# Editing a nanobody against SdhE

The target is the bacterial FAD assembly factor SdhE.

Target sequence: MDILRKKLLFRSSHRGTKEMDILLGTFFKDNYDLLNEKELLEFKLLLMITDKALSDWLIMGKNAPEIDNIEISKRLKEYVIKRALKN

Starting nanobody, numbered sequentially rather than by an antibody scheme: QVQLQESGGGLVMTGGSLRLSCAVSGRTSSVLVSAWFRQAPGKEREFVSGMMWDGSLKYSADSVKDRFTISRDKTKNTVYLQMNSLKPEDTAVYYCAAITPGGSNPTPDNIFETYWGQGTQVTVSS

In silico complex, binder last:
């Protein structure tokens, strides 16, 4: 695992709320080898968004064009619904 | 805590339609995914259709994807399942489910909690 991917794994797992740590961390852990360089940069941008803004967007369904414009955010939503439905 | 109450089940002829409703109450701000499952006698409960609570993504089992549609009323916390072209194989108890992030000690294996309604019977006769 390269340095960028190691940093992103750590940052996605250590954000400050347990729910976001788990959702973002497992998403990246499950997909890190499948992401190209563009997608890694998009994930880095996603991690710069506060946990409150991400939670409002992901859980509360609030409109957030700045998040929707980051293409990897769609893959995050797909991951969440598929993982939730496997219960 | 999330509470769910299904309604709209009943007896219907093959080829008919029914619309199931699910009223969701309690800590609805925590809901990530709403879904419908069903359980026929002697079978395991199976996924039917689900959606992100914000409406951004819907997903249905292959066996129903052309006939059943999940939706949500944004002004109420109510989830619907429109069932068209019903077949005897669709006979089951249908359960509404709300899926939230896990509780106080989430792990990768239990990051979700599922809350269930009581179920509503759908019977499709020839």
């Amino acid at each position: 695992m390269d340095i960028l991917r190691k940093k992103l794994l750590f940052r996605s797992s250590h954000r400050g709320t347990k729910e976001m740590d788990i959702l973002l961390g497992t998403f990246f852990k499950d997909n890190y080898d499948l992401l190209n360089e563009k997608e890694l940069l998009e994930f880095k941008l996603l991690l710069m968004i506060t946990d409150k803004a991400l939670s409002d967007w992901l859980i509360m369904g609030k409109n957030a064009p700045e998040i929707d414009n980051i293409e990897i955010s769609k893959r995050l939503k797909e991951y969440v619904i598929k993982r939730a439905l496997k219960n | 805590q999330v509470q769910l109450q299904e309604s709209g089940g009943g007896l219907v002829m093959t080829g008919g339609s029914l619309r199931l409703s699910c009223a969701v109450s309690g800590r609805t701000s925590s809901v990530l995914v709403s879904a419908w499952f069903r359980q026929a006698p002697g079978k395991e409960r199976e996924f039917v259709s689900g959606m992100m609570w914000d409406g951004s993504l819907k997903y249905s089992a292959d066996s129903v994807k052309d006939r059943f549609t999940i939706s949500r009323d944004k002004t109420k916390n109510t989830v619907y399942l429109q069932m068209n072209s019903l077949k005897p194989e669709d006979t089951a108890v249908y359960y509404c489910a709300a899926i939230t992030p896990g509780g106080s000690n989430p792990t990768p294996d239990n990051i979700f909690e599922t809350y269930w309604g009581q179920g509503t019977q759908v019977t499709v006769s020839s």

All structures and binding effects described here are computed, not measured.

## Trial 1: G50N

The starting nanobody has no reliably modelled position on SdhE, so its contacts are unknown. What happens when G50 in its CDR2 becomes asparagine?

The edit is predicted to weaken binding. The pose remains uncertain, leaving no contacts to explain why.

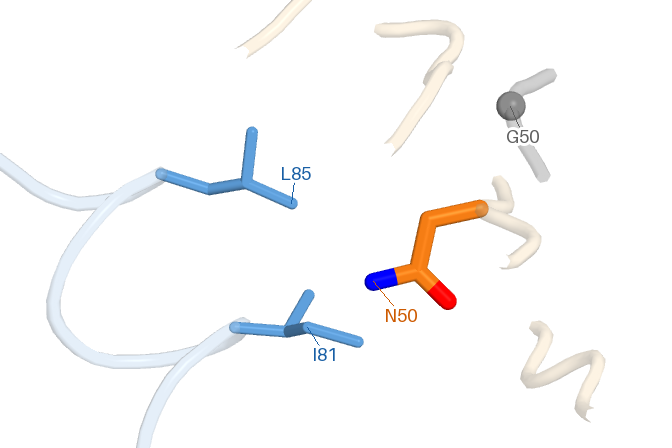
G50N near target I81 and L85, with the old residue gray, the new one orange and target residues blue. Only one of the repeated predictions is pictured each time, with dashes for its possible hydrogen bonds; only those that persist from model to model count as bonds in the text.

## Trial 2: F112T

Binder F112, in CDR3, likewise has no known partners. How does a small, polar threonine compare?

It ranks worse, again without a dependable pose. The aromatic ring may supply hydrophobic surface that threonine lacks.

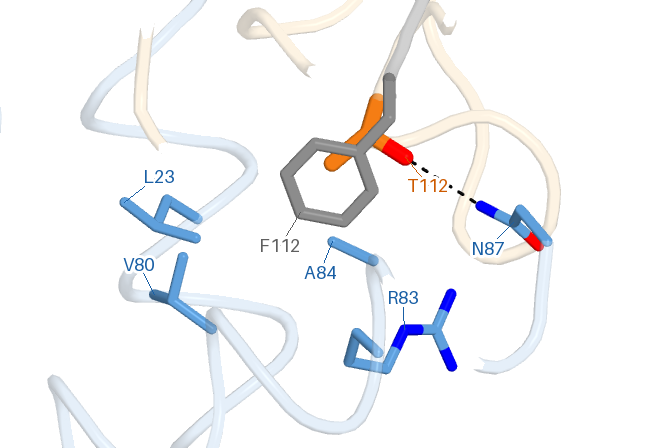
F112T among target L23, V80, R83, A84 and N87.

## Trial 3: S104Y

What does an aromatic ring do in place of S104, another CDR3 residue with unknown contacts?

The calculation shows no real preference. The complex is still unresolved, and serine stays.

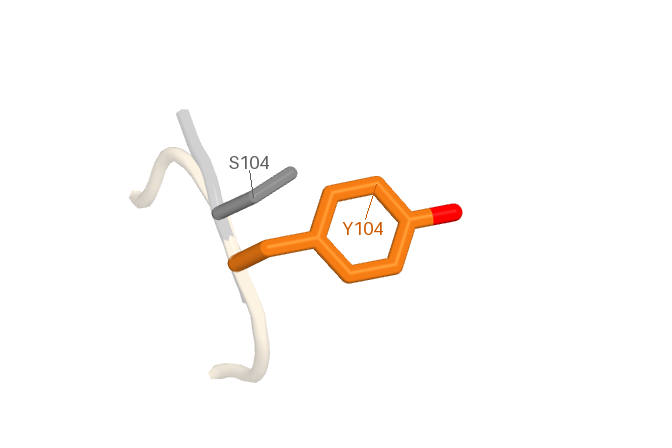
S104Y, with no target residue close enough to be drawn.

## Trial 4: D54A

Binder D54 puts a negative charge in CDR2, with no partner established. What follows from trimming it to alanine?

D54A is predicted to improve binding and enters the parent sequence. A credible pose emerges, with A54 grazing target L58, I59, M60 and G61. This uncharged, largely hydrophobic patch probably suits a methyl group better than a carboxylate that must shed water.

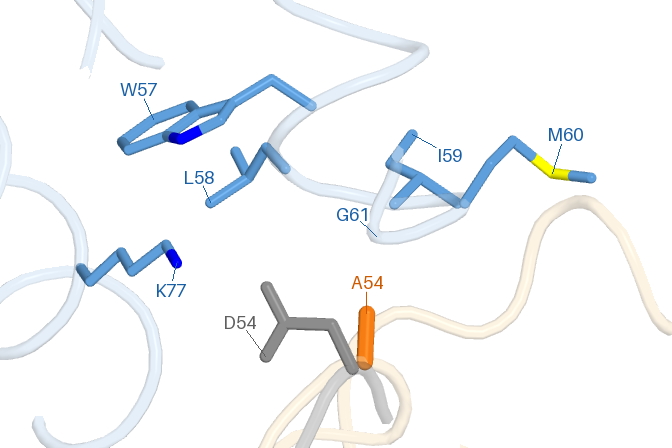
D54A beside target L58, I59, M60 and G61.

## Trial 5: S29F

In CDR1, S29 rests against target M60. How does phenylalanine fare there?

It ranks about the same and is not kept. F29 also meets M60, and binder M52 gains contact with target L58, without evident benefit.

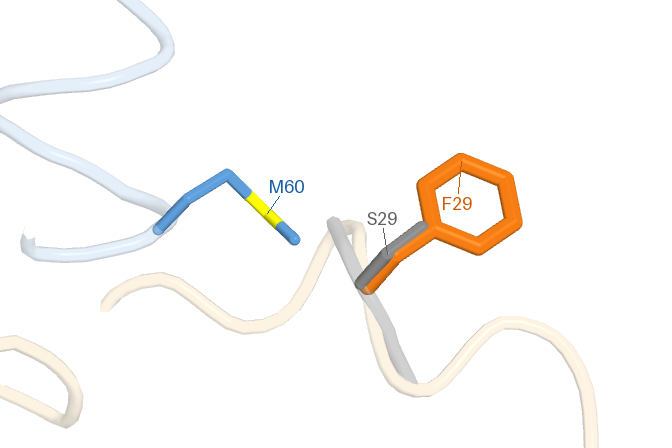
S29F next to target M60.

## Trial 6: T114Y

T114 in CDR3 makes no consistent contact with SdhE. Does a change to tyrosine matter?

The variant is expected to be a stronger binder and becomes the parent sequence. Y114 hydrogen-bonds to the backbone of target A84 and lies against A84 and N87, while binder framework residue F37 also reaches N87. Tyrosine seems to span a gap that threonine cannot.

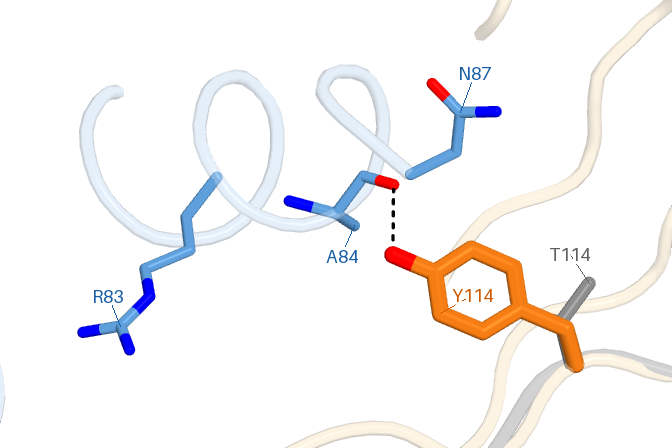
T114Y with target R83, A84 and N87.

## Trial 7: G50L and K58V

In CDR2, G50 brushes target I81 and L85, and K58 just reaches I81. What if they become leucine and valine, respectively?

The pair is strongly disfavored by the calculation, and the pose becomes unreliable. Crowding at position 50 would also fit the G50N result, but K58V could share the blame.

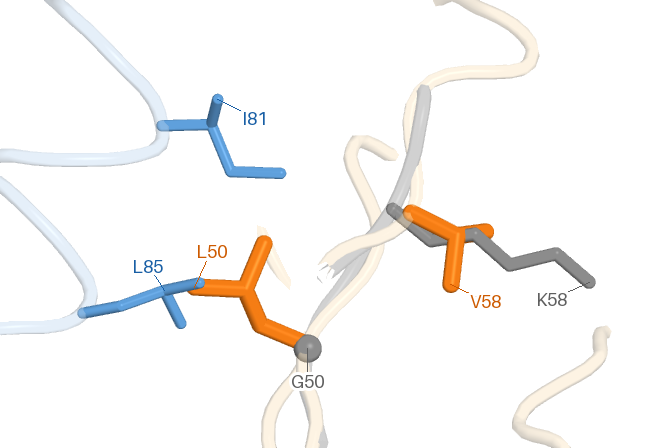
G50L and K58V laid onto the earlier design's pose, near target I81 and L85.

## Trial 8: N105L

N105 in CDR3 hydrogen-bonds to target K18. What is the effect of leucine, similar in size but nonpolar?

Predicted binding hardly changes, and asparagine stays. L105 has no lasting target contact, suggesting that the hydrogen bond adds little, perhaps because water competes for it.

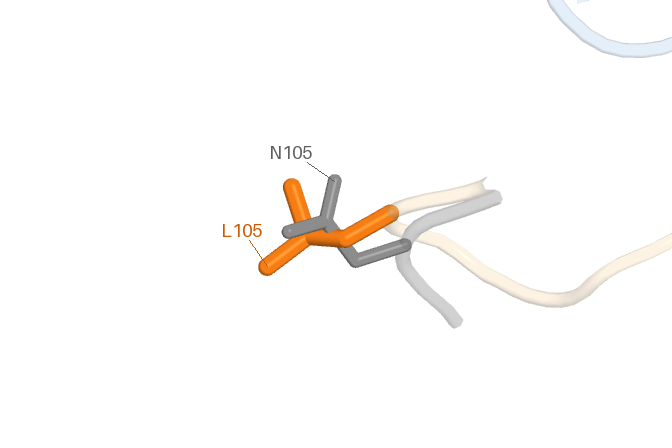
N105L, with the old binder laid onto the new pose and no target residue near enough to draw.

## Trial 9: A54L

Binder A54 lightly touches the target from L58 to G61. How does the larger leucine do?

It is predicted to impair binding severely. L54 presses on target G61, and CDR3 contacts shift: P101 trades target E19 for I59, and I111 trades target R83 for L23. The added bulk may push the nanobody out of position.

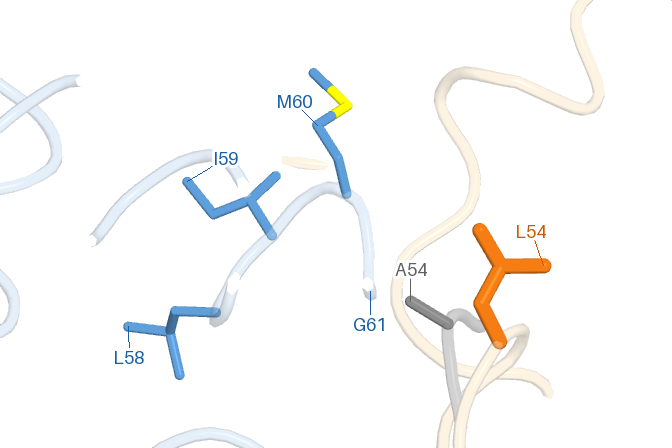
A54L beside target L58, I59, M60 and G61.

## Trial 10: I99L

I99 in CDR3 sits against target A84. What comes of swapping it for its isomer, leucine?

The design ranks far worse and loses its defined pose. Since hydrophobicity is nearly unchanged, isoleucine's branching near the backbone probably matters for the fit or the loop's shape.

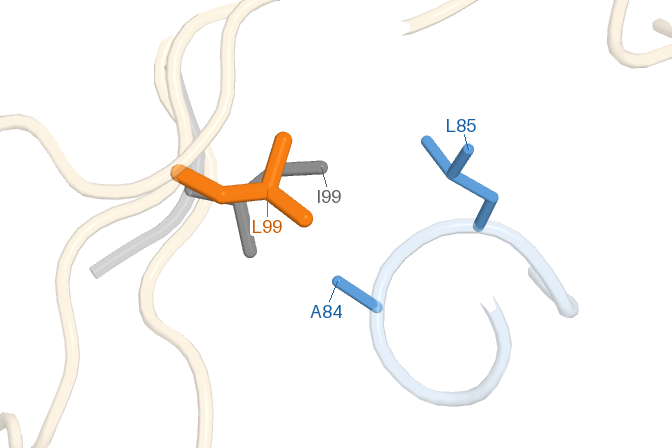
I99L near target A84 and L85.

## Trial 11: L57F and P101E

L57 in CDR2 lies along target K77, E78 and I81, while P101 in CDR3 meets target E19. How do phenylalanine at 57 and glutamate at 101 work together?

This variant is expected to be a much weaker binder, and it cannot be placed reliably. E101 may repel target E19, or F57 may be too bulky; the trial cannot separate the two.

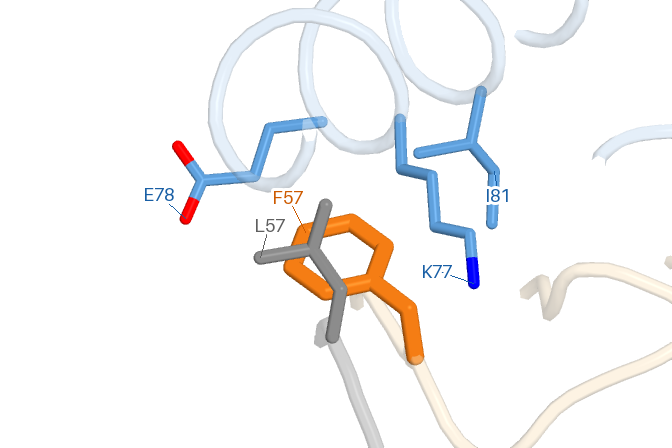
L57F with target K77, E78 and I81.

## Trial 12: F112G

Binder F112 now contacts target L23, V80, R83 and A84. What happens with glycine?

The edit is predicted to weaken binding greatly, and no trustworthy pose remains. Together with F112T, this suggests that the ring is a hydrophobic anchor between target helices.

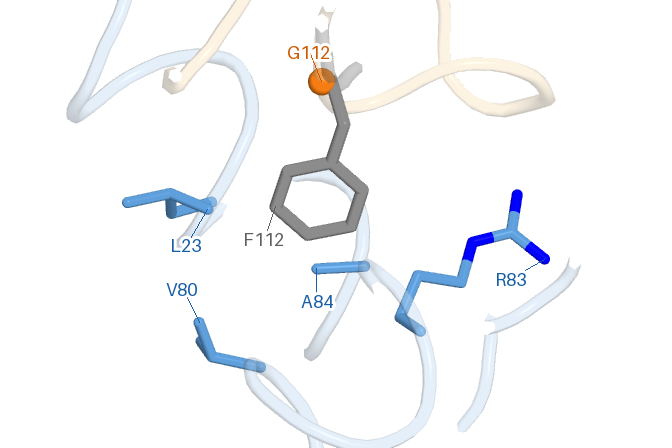
F112G among target L23, V80, R83 and A84.

## Trial 13: A54S and I111T

Binder A54 skims target L58 through G61, and I111 in CDR3 leans on target I22, T26 and R83. What do the hydroxyl groups of serine and threonine bring?

The combination is disfavored by the calculation. S54 only grazes G61, while T111 keeps I22 and T26 and hydrogen-bonds to R83. That bond may not repay the loss of nonpolar character, though neither edit is tested alone.

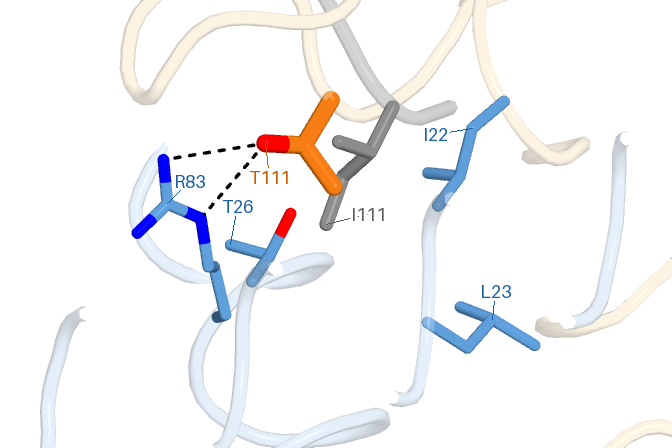
I111T with target I22, L23, T26 and R83.

## Trial 14: P101L and I111V

Binder P101 touches target E19, and binder I111 touches target I22, T26 and R83. What about leucine at 101 with valine at 111?

Together they are predicted to strengthen binding, and both join the parent sequence. L101 keeps E19 and adds target L23 and I59, V111 settles on I22 and L23, and binder P106 picks up E19. Better coverage of the hydrophobic surface around L23 is a plausible reason, with the credit belonging to the pair.

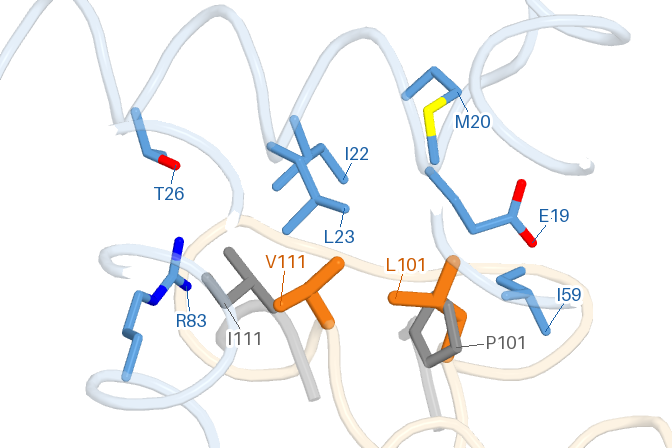
P101L and I111V among target E19, I22, L23, T26, I59 and R83.

## Trial 15: M52F and P106A

M52 in CDR2 contacts target L58 and I81, and P106 in CDR3 covers target K18, E19 and I22. Where do phenylalanine at 52 and alanine at 106 leave the design?

It ranks about level with the parent sequence, and neither edit is kept. F52 adds target K77 and V80, and the backbones of binder A106 and S104 hydrogen-bond to K18. However, the proline's packing disappears and binder L101 loses target I59, so gains and losses may cancel.

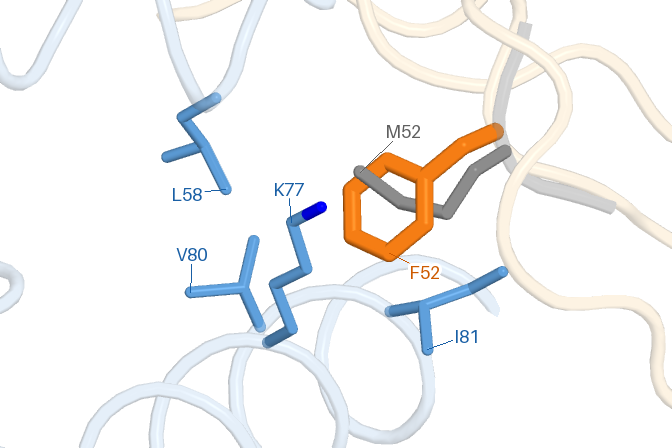
M52F with target L58, K77, V80 and I81.

## Trial 16: S29F

Binder S29 still rests on target M60. Does phenylalanine behave differently in the present parent sequence?

Predicted binding is again essentially unchanged, so serine remains. The ring finds only M60 and apparently has no pocket to fill.

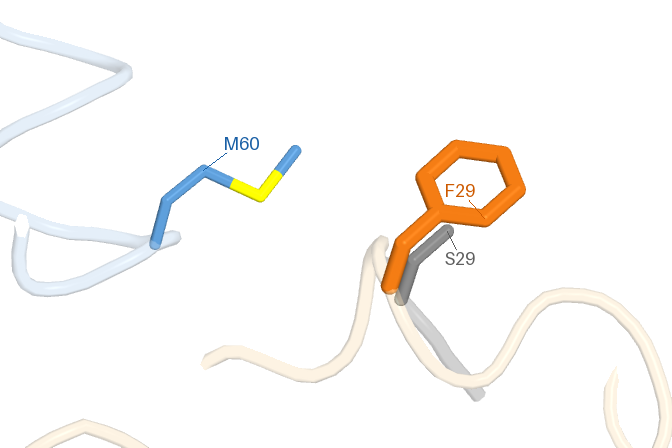
S29F beside target M60.

## Trial 17: L57N

Binder L57 spans target K77, E78 and I81. How does a polar asparagine suit this partly charged surface?

It is predicted to impair binding. N57 retains only a glancing contact with I81. Leucine probably uses the nonpolar stems of K77 and E78 along with I81, a surface that an amide matches poorly.

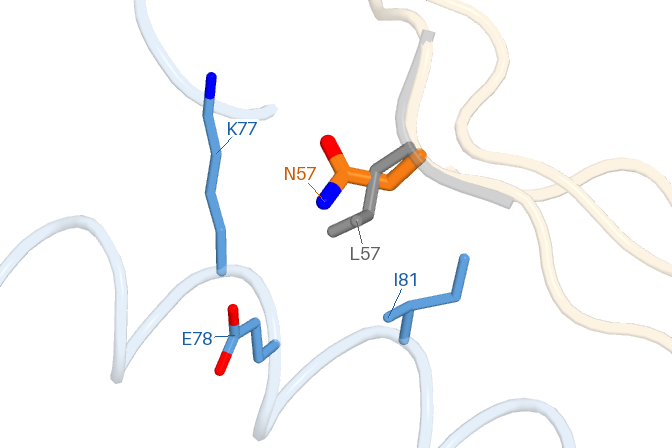
L57N near target K77, E78 and I81.

## Trial 18: M52F

Binder M52 lies against target L58 and I81. What does phenylalanine do on its own?

The calculation rates it about equal, and methionine stays. F52 again adds target K77 and V80, but binder V33 loses target A84, possibly offsetting the gain.

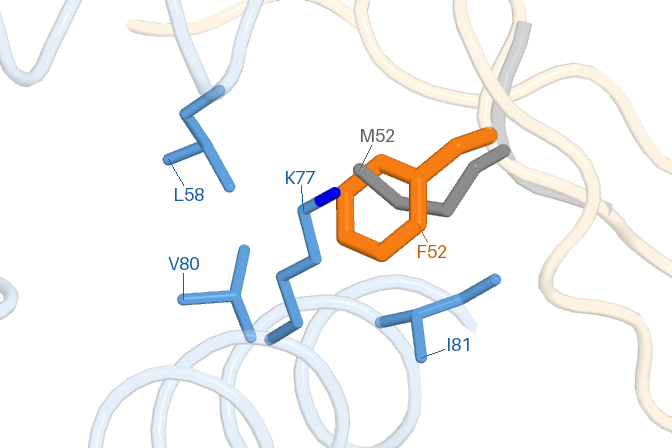
M52F among target L58, K77, V80 and I81.

## The final design and what SdhE asks of a binder

The best design carries D54A, P101L, I111V and T114Y. It ranks far better than the start, and its interface is predicted with moderate confidence.

Final sequence: QVQLQESGGGLVMTGGSLRLSCAVSGRTSSVLVSAWFRQAPGKEREFVSGMMWAGSLKYSADSVKDRFTISRDKTKNTVYLQMNSLKPEDTAVYYCAAITLGGSNPTPDNVFEYYWGQGTQVTVSS

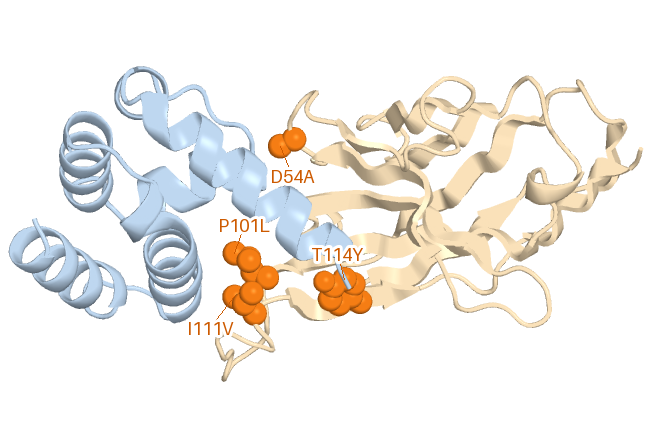
The final complex, with the target pale blue, the binder pale orange and side chains that differ from the start as orange spheres.

The predictions favor a closely fitted, mostly hydrophobic interface. In CDR3, they prefer aromatic F112 against target L23, V80, R83 and A84, and isoleucine over leucine at 99. The aliphatic pair L101 and V111 covers the area around target L23, while Y114 reaches the backbone of target A84. In CDR2, they favor leucine at 57 against target I81, a small nonpolar alanine at 54 beside target M60, and glycine at 50.

They disfavor charge or bulk at binder position 54, a polar amide at 50 or 57, and loss of the ring at 112. Aromatic rings at 29, 52 and 104 bring no predicted gain, and an extra hydrogen bond does not ensure one. Against this target, the calculation appears to reward nonpolar side chains of matching size and shape more than added contacts alone.